The target is a KH-domain RNA-binding protein from Euryarchaeota, possibly ribosomal protein-like, and the sequence used may be a single domain of it. Its site, addressed here by a nanobody, spanned helices, loops and a strand, mixing hydrophobic side chains with positively charged ones.

Target sequence: MEKKRSDSGFHDLKPTIWIGKQGMSDTILDEIQNQIKVRKVIKVKWLSSVEIDPESVAAQSRTKLLQVRGRTMVLGDSKLYQ

Starting nanobody: EVQLVESGGGVVQPGGSLRLSCAASGFTLSDHDMYWYRQAAGIERELIASILIEGFKMYVDSVKGRFTISRDNSENTMYLQMNSLRAEDTGLYYCAAQKYGPYSRSGDVTDYWGQGTLVTVSS

Folding the sequences together gives this model.
Amino acid sequence: MEKKRSDSGFHDLKPTIWIGKQGMSDTILDEIQNQIKVRKVIKVKWLSSVEIDPESVAAQSRTKLLQVRGRTMVLGDSKLYQ
Amino acid sequence: EVQLVESGGGVVQPGGSLRLSCAASGFTLSDHDMYWYRQAAGIERELIASILIEGFKMYVDSVKGRFTISRDNSENTMYLQMNSLRAEDTGLYYCAAQKYGPYSRSGDVTDYWGQGTLVTVSS
């Protein structure tokens, strides 16, 4: 995947959602959507013991996947990030 | 008692620059996510830039590379530096503040809006 915002400073964005041992859930998808409505861009982090597919999370949450780095992903509002 | 007051709008030729200010009173600007919106005639108000409490900046594609959002916490003021202005940048520019916190919960989300400052880009 080509990196859209390689110089944007996503390292300055703090994670606000953590995916724990129970993995993805409808509750986490709802939280992603709620935070995106307010903040437009968020960072999600997950435990090393949990298998997460960032592309699937972006699709299910109807967000744009902006970055994947280690066990973090940055999701953005799909209308603002194309 | 809470106010956001925009200033710095005016008339400028295409390719010119303006710097907008958004001065906050009655609250501490650095406790809020801050936003610039603009509204052209006949169009809904649109978000164009933000600066989050942690300093992360976001721009919509139409202004990216030309506009720079910043803040000065000691002056309790946010800025928008607008370079390489185009006719389509004409509009009323508003600043807005949103309290950072749990996204649903301590009652109503606190939103403050300024009254707007007019930017006209014309030859």

All structures and binding outcomes here were computed, not measured.

At the start, binder Asp33 and Glu54 formed salt bridges with target Arg39, while binder Leu52 and Tyr100 lay against the same arginine. Binder Phe56 rested among target Gly9, Phe10, Leu13 and Val41. Binder Tyr35 hydrogen-bonded to the backbone of target Val38, and binder Leu47 and Met58 met target Lys40 and Tyr81, respectively. Each round altered the working design, meaning the best binder so far, and was judged against it.

Round 1 made R105N in CDR3, where the arginine had grazed target Glu31. With this change, the target was predicted to find the binder a looser partner. No reliable pose emerged. Losing a positive charge near the glutamate may have mattered, and the arginine stayed.

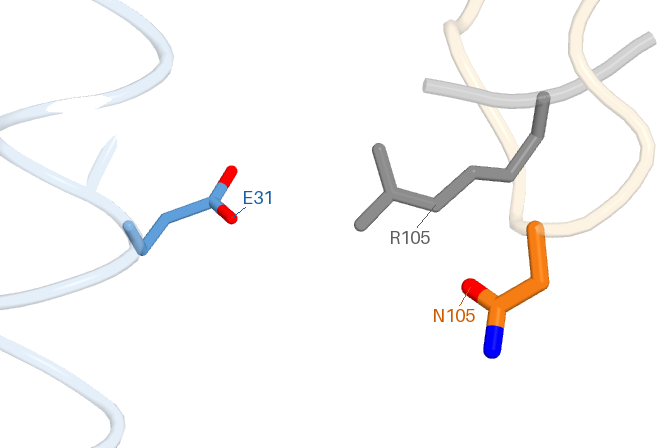
R105N overlaid on the earlier pose near target Glu31, with the old side chain gray, the new one orange and target residues blue. In every panel, a dashed line is a polar contact in that particular model; the text counts only contacts that most of the models share.

Round 2 made E54Q in CDR2. Besides pairing with target Arg39, the glutamate had touched target Leu13 and hydrogen-bonded to the backbone of target Lys14. The predicted effect on affinity was detrimental, and the complex could not be placed with confidence. Glutamine has nearly the same shape but no charge, which suggested that the salt bridge was important.

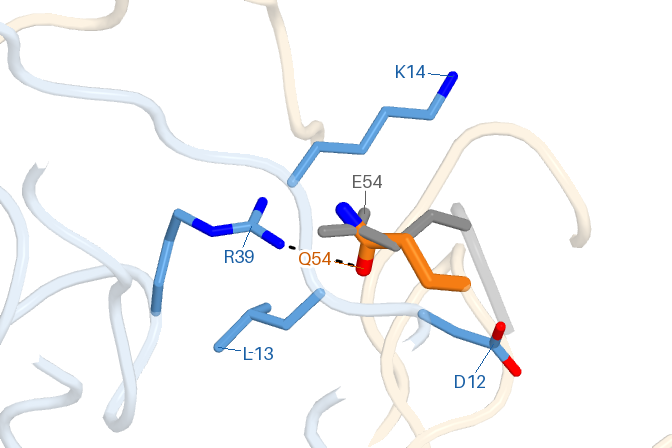
E54Q with target Asp12, Leu13, Lys14 and Arg39.

Round 3 combined Y59F/Q98L. Binder Tyr59 in CDR2 had made no lasting contact, and Gln98 in CDR3 had only brushed target Val38. In the model, the pair greatly boosted binding, and both changes entered the working design. The pose shifted, with Leu98 settling against target Val38 and Phe59 skimming target Ser6 and Asp7. Leucine plausibly suited the valine better than a polar amide had, but neither change was tested alone.

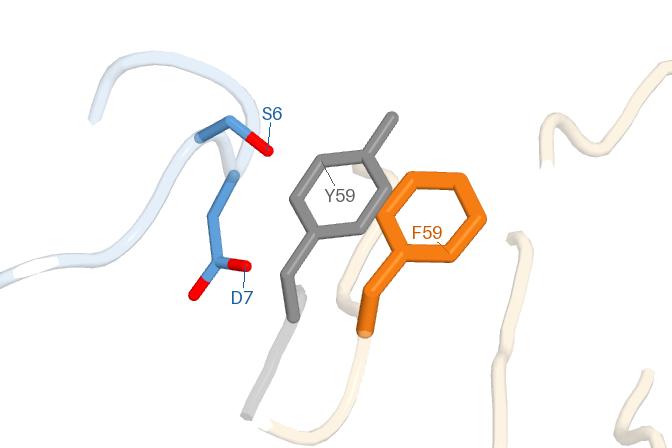
Y59F with target Ser6 and Asp7.

Round 4 made R105G/G107S at CDR3 positions that had no persistent target contact in the working design. The computed consequence for complex formation was a large loss. Neither new residue engaged the target. Binder Tyr35 and Tyr100 gained hydrogen bonds, but binder Met58 left target Lys40 and Leu80, and binder Val60 also left that leucine. Relocating a glycine may have altered the loop and, through it, how the binder sat.

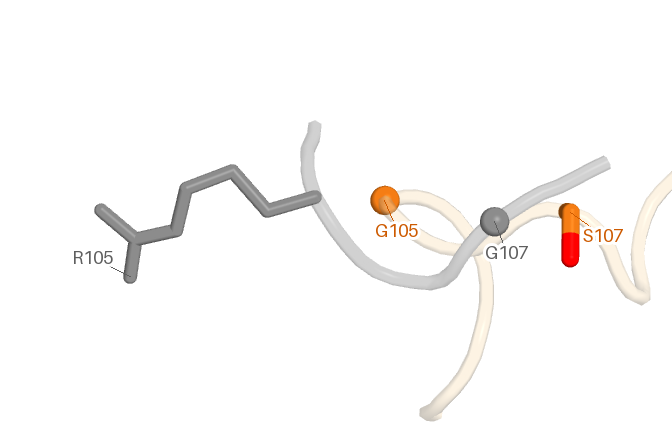
R105G/G107S, with the old binder overlaid on the new pose and no target residue near enough to draw.

Round 5 paired E54D/P102L. Binder Glu54 had held target Lys14 and Arg39, while Pro102 in CDR3 had lightly touched target Glu31. The modelled complex seemed far more loosely bound and had no dependable pose. Aspartate keeps the charge but may have been too short to reach both partners; removing proline could also have slackened CDR3.

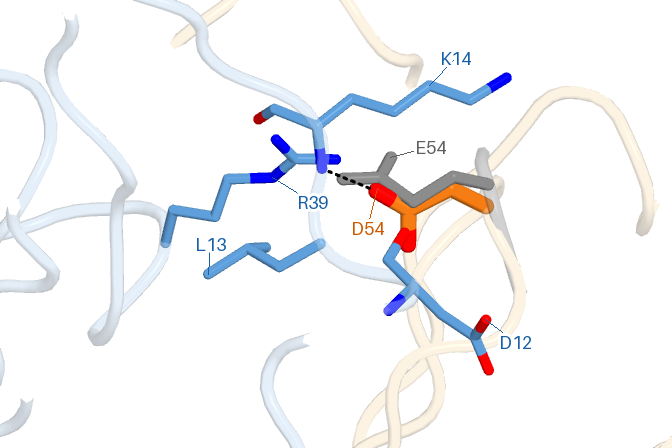
E54D with target Asp12, Leu13, Lys14 and Arg39.

Round 6 made S106G, replacing a CDR3 serine that had no regular partner on the target. The model expected binding to fall. The glycine made only glancing contact with target Asn34, which did not explain the result, though added loop flexibility might.

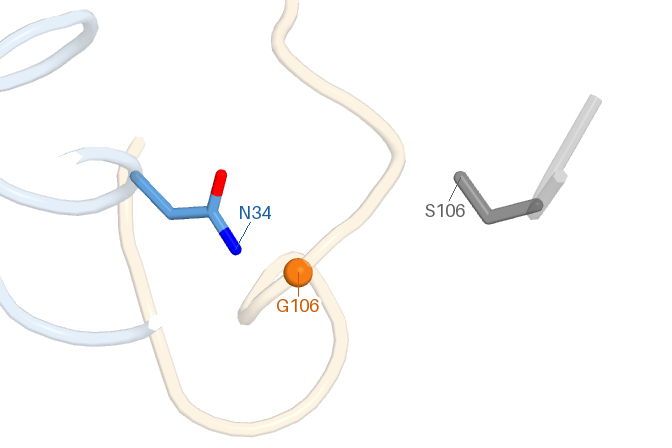
S106G near target Asn34, with the old binder overlaid on the new pose.

Round 7 took R105G alone, at an arginine with no stable hold on the target. The prediction was that the target would find this binder a looser partner. The glycine made no lasting contact either. Since asparagine had also fared worse, the arginine may have contributed through loop shape or longer-range attraction.

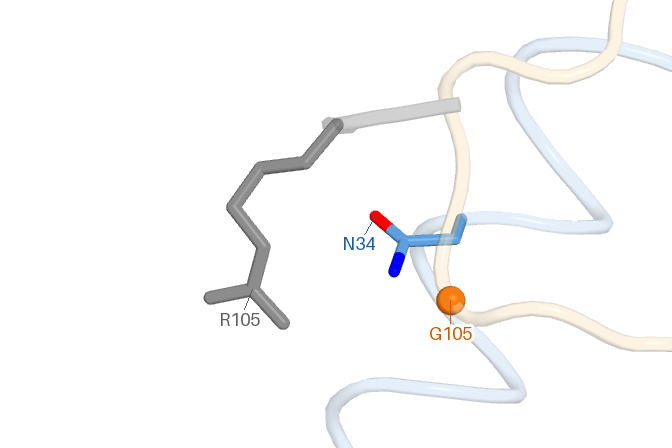
R105G near target Asn34, with the old binder overlaid on the new pose.

Round 8 made E54R/F56Q in CDR2. Binder Glu54 had engaged target Lys14 and Arg39, and Phe56 had nestled among target Ser8, Phe10, Asp12, Leu13 and Val41. The expected effect on affinity was severely detrimental, and no trustworthy pose was found. Arginine would bring positive charge toward target Arg39, and glutamine would put a polar group in a largely hydrophobic patch. Either could have been responsible.

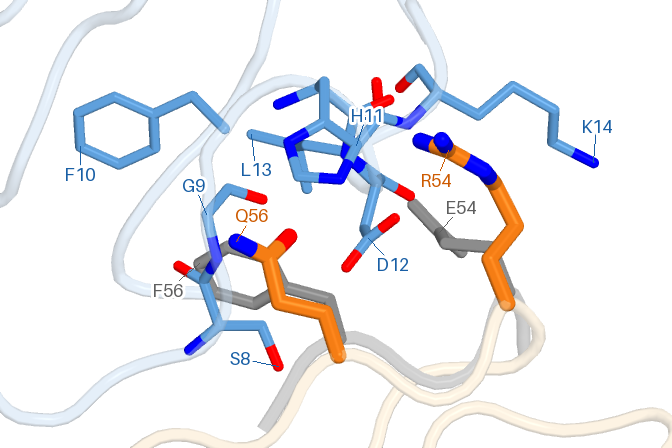
E54R/F56Q overlaid on the earlier pose, with target residues Ser8 through Lys14.

Round 9 isolated G107S, at a glycine without sustained target contact. In this binder, the change reduced predicted binding. The serine also found no partner, although binder Tyr35 gained a hydrogen bond to the backbone of target Val38. Glycine may have allowed a backbone shape that serine disfavors. Each half of round 4 had now scored worse alone, though less so than the pair.

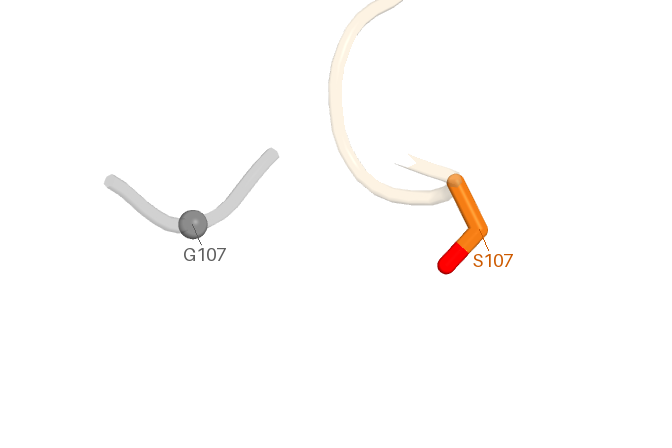
G107S, with the old binder overlaid on the new pose and no target residue within drawing range.

Round 10 combined Y35R/Y103F. Binder Tyr35 in CDR1 had leaned on target Val38, and Tyr103 in CDR3 had grazed target Glu31. The predicted result for complex formation was a large loss. In a shifted pose, Arg35 hydrogen-bonded to the backbone of target Val38 but lay near target Lys40, while Phe103 met target Thr16 and Gln35. Binder Pro102 reached target Arg39 and binder Arg105 paired with target Asp30, yet binder Met58 and Val60 lost target Lys40 and Leu80, respectively. Repulsion between the new arginine and the lysine was a plausible cause, though not an isolated one.

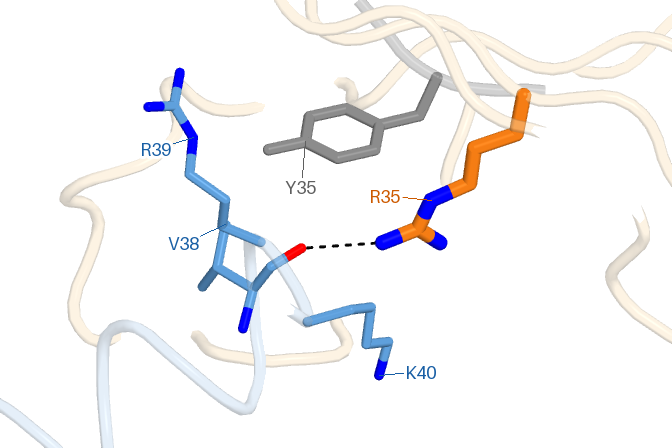
Y35R with target Val38, Arg39 and Lys40.

Round 11 made Y103E, at the same tyrosine that brushed target Glu31. The computed complex seemed more loosely bound. Glu103 had no consistent contact. Binder Arg105 gained a salt bridge to target Glu31 and binder Tyr35 its backbone hydrogen bond, but binder Met58 and Val60 lost the same contacts as in round 4. An acid may have been unwelcome near the target's glutamate, and the new polar bonds apparently did not compensate.

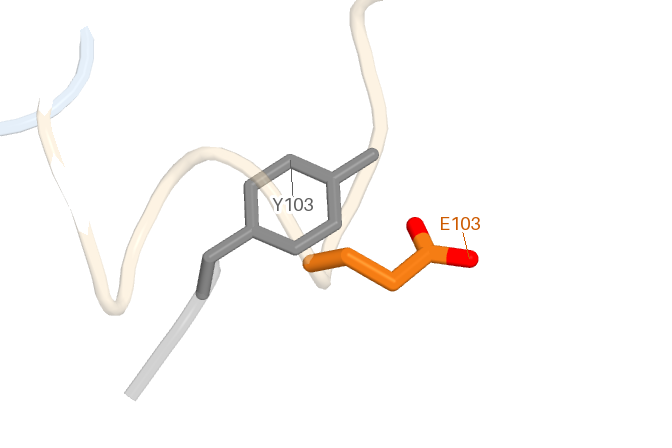
Y103E, with the old binder overlaid on the new pose and no target residue close enough to show.

Round 12 made M58L in CDR2, where methionine had lain against target Asp7, Lys40 and Leu80. The model expected binding to rise, and the change joined the working design. Leu58 rested instead on target Val41, part of the patch under binder Phe56. A branched, less flexible side chain probably fitted that hydrophobic surface better.

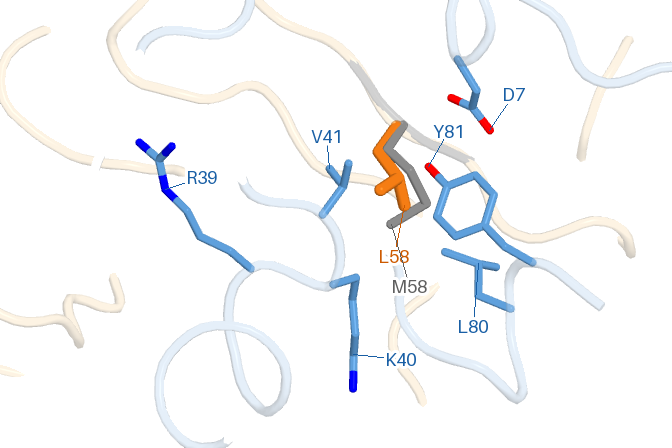
M58L with target Asp7, Arg39, Lys40, Val41, Leu80 and Tyr81.

Round 13 made F56V, replacing the ring that covered target Phe10, Leu13 and Val41. The target was predicted to find this binder a much looser partner. No convincing pose remained. Valine is hydrophobic too, but was probably too small to span the patch.

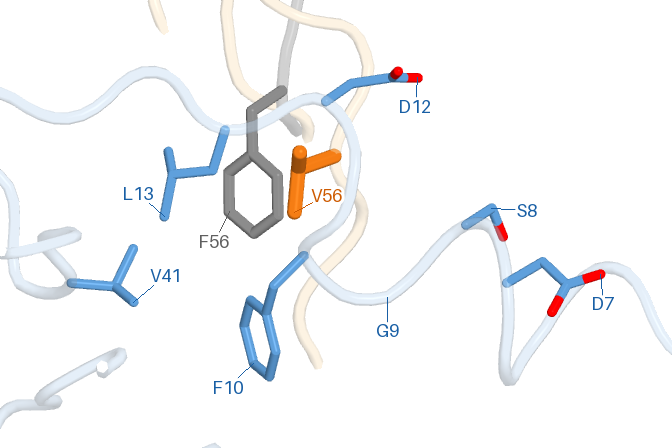
F56V with nearby target residues, including Phe10, Leu13 and Val41.

Round 14 tried F56W at the same contact with target Phe10, Leu13 and Val41. The modelled effect on affinity was strongly detrimental, and the pose was uncertain. Aromatic character alone seemed insufficient, perhaps because the larger indole did not fit the space.

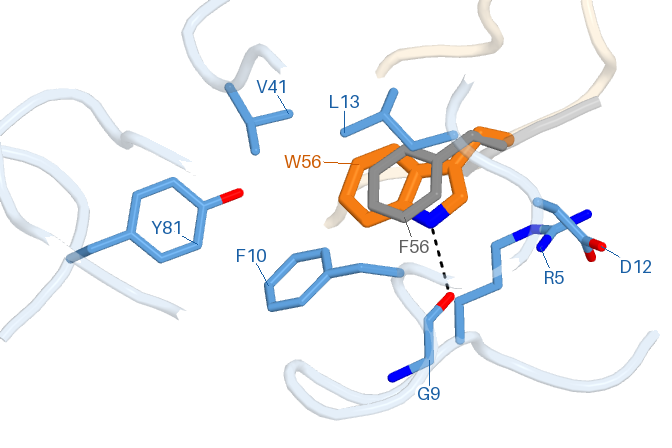
F56W with nearby target residues, including Phe10, Leu13, Val41 and Tyr81.

Round 15 made F56L, again replacing the ring on target Phe10, Leu13 and Val41. The change sharply reduced computed binding and left no reliable pose. Taken with valine and tryptophan, leucine suggested that this patch called for both the size and the flat face of phenylalanine.

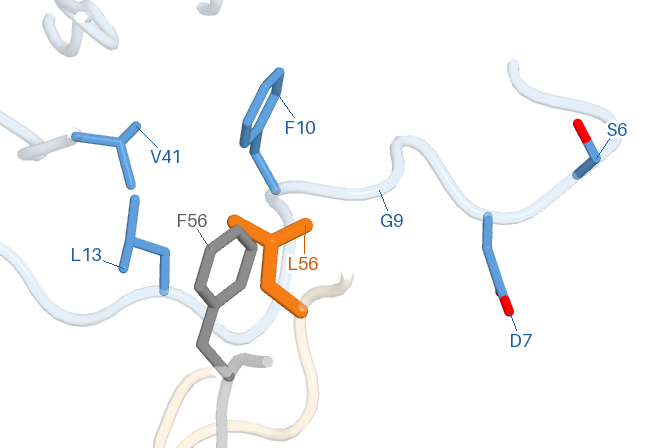
F56L with nearby target residues, including Gly9, Phe10, Leu13 and Val41.

Round 16 made Y100L in CDR3, where tyrosine had rested on target Gln35 and Val38. The expected consequence for complex formation was a large loss. Leu100 kept those neighbors and added target Thr16 and Arg39, but binder Tyr35 came away from target Val38. Touching more residues did not mean a better fit; the ring may have supported the surrounding interface in a way leucine could not.

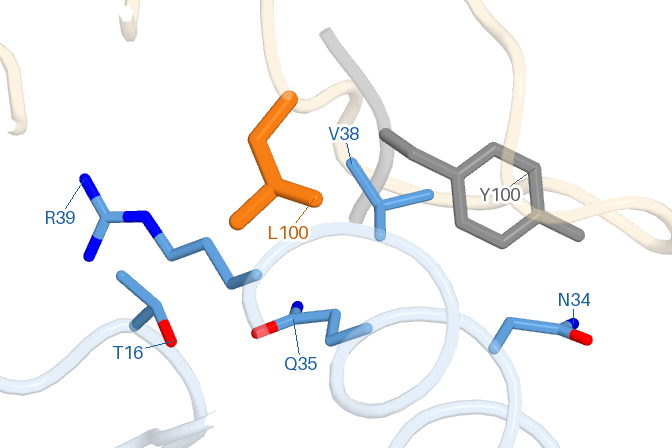
Y100L with target Thr16, Asn34, Gln35, Val38 and Arg39.

Round 17 repeated E54D/P102L, now alongside binder Leu58. Glu54 had engaged target Leu13, Lys14 and Arg39, and Pro102 had sat against target Glu31 and Gln35. The predicted complex seemed far more loosely bound, once more without a settled pose. A shorter acid and a less constrained loop both remained possible explanations.

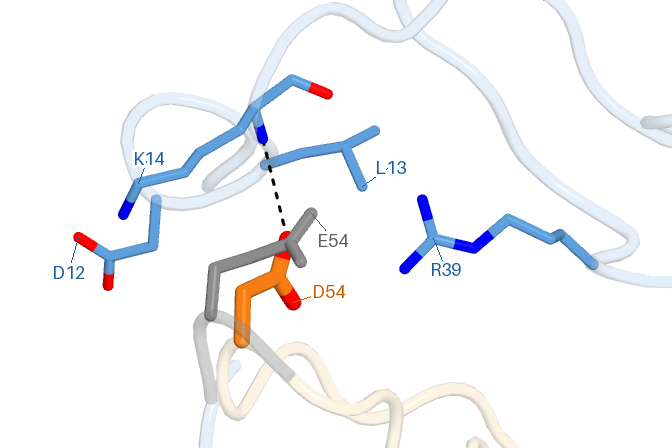
E54D with target Asp12, Leu13, Lys14 and Arg39.

Round 18 made G101A in CDR3, where glycine had skimmed target Glu31 and Gln35. The model expected binding to fall. Ala101 had no lasting contact, while binder Tyr103 gained packing and a backbone hydrogen bond with target Glu31. Binder Tyr35 traded its packing against target Val38 for a hydrogen bond. The added methyl group may have nudged the loop into a less favorable shape.

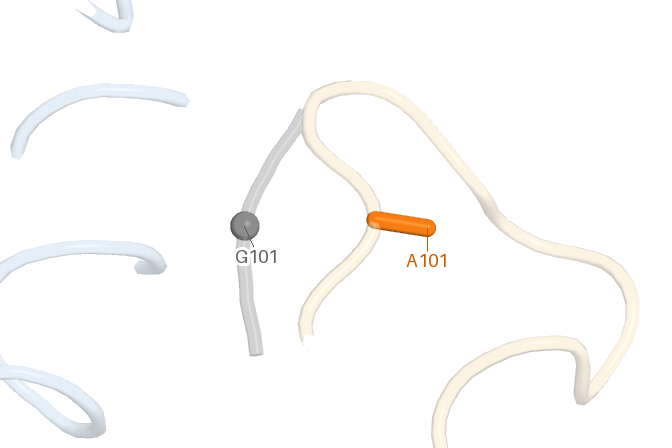
G101A, with the old binder overlaid on the new pose and no target residue near enough to draw.

Round 19 made L52F in CDR2, where leucine had lain along target Arg39. The target was predicted to find this binder a tighter partner, and the change was kept. Phe52 retained that contact and reached target Leu13 and Val41, although binder Glu54 no longer pressed against the target's leucine. The broader ring probably linked the arginine contact to the hydrophobic patch.

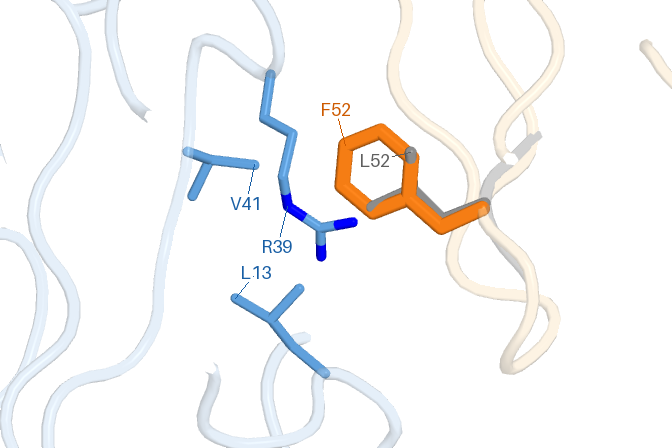
L52F with target Leu13, Arg39 and Val41.

The best design overall carried L52F/M58L/Y59F/Q98L. Its predicted binding was far better than that of the starting nanobody, and its interface was modelled with confidence.

Final sequence: EVQLVESGGGVVQPGGSLRLSCAASGFTLSDHDMYWYRQAAGIERELIASIFIEGFKLFVDSVKGRFTISRDNSENTMYLQMNSLRAEDTGLYYCAALKYGPYSRSGDVTDYWGQGTLVTVSS

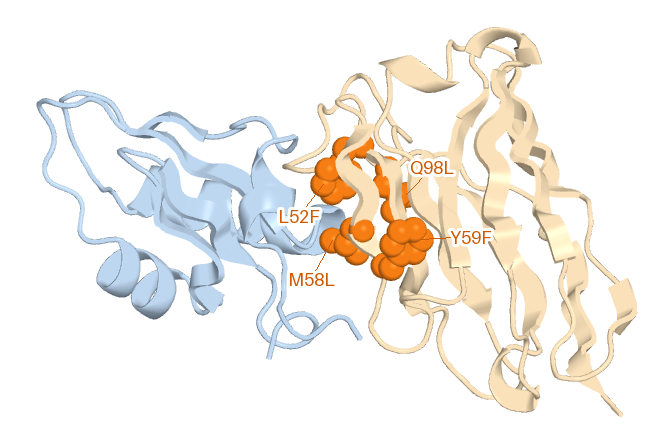
The final complex, with the target pale blue, the binder pale orange and side chains that differ from the start as orange spheres.

The predictions favored a binder that met target Arg39 with acids and covered the neighboring hydrophobic surface closely. Binder Asp33 and Glu54 supplied the salt bridges, with Glu54 also bonding to the backbone of target Lys14. Phenylalanine was preferred at binder position 56, over target Phe10, Leu13 and Val41, and at position 52 beside it. Leucine suited binder position 58, against target Val41 and Leu80. Around target Val38, the favored arrangement was binder Tyr35, Tyr100 and Leu98, the last introduced together with Phe59. Binder Leu47 and Val60 touched target Lys40 and Leu80 but, like Asp33, were never varied.

The predictions argued against neutralizing binder Glu54, resizing Phe56 or exchanging the Tyr100 ring for leucine. Shortening Glu54, or putting arginine at binder position 35 or 54, was also disfavored, though only in paired changes. Every round that altered CDR3 between Gly101 and Gly107 lowered predicted binding, so the model favored leaving that stretch intact even where it hardly met the target.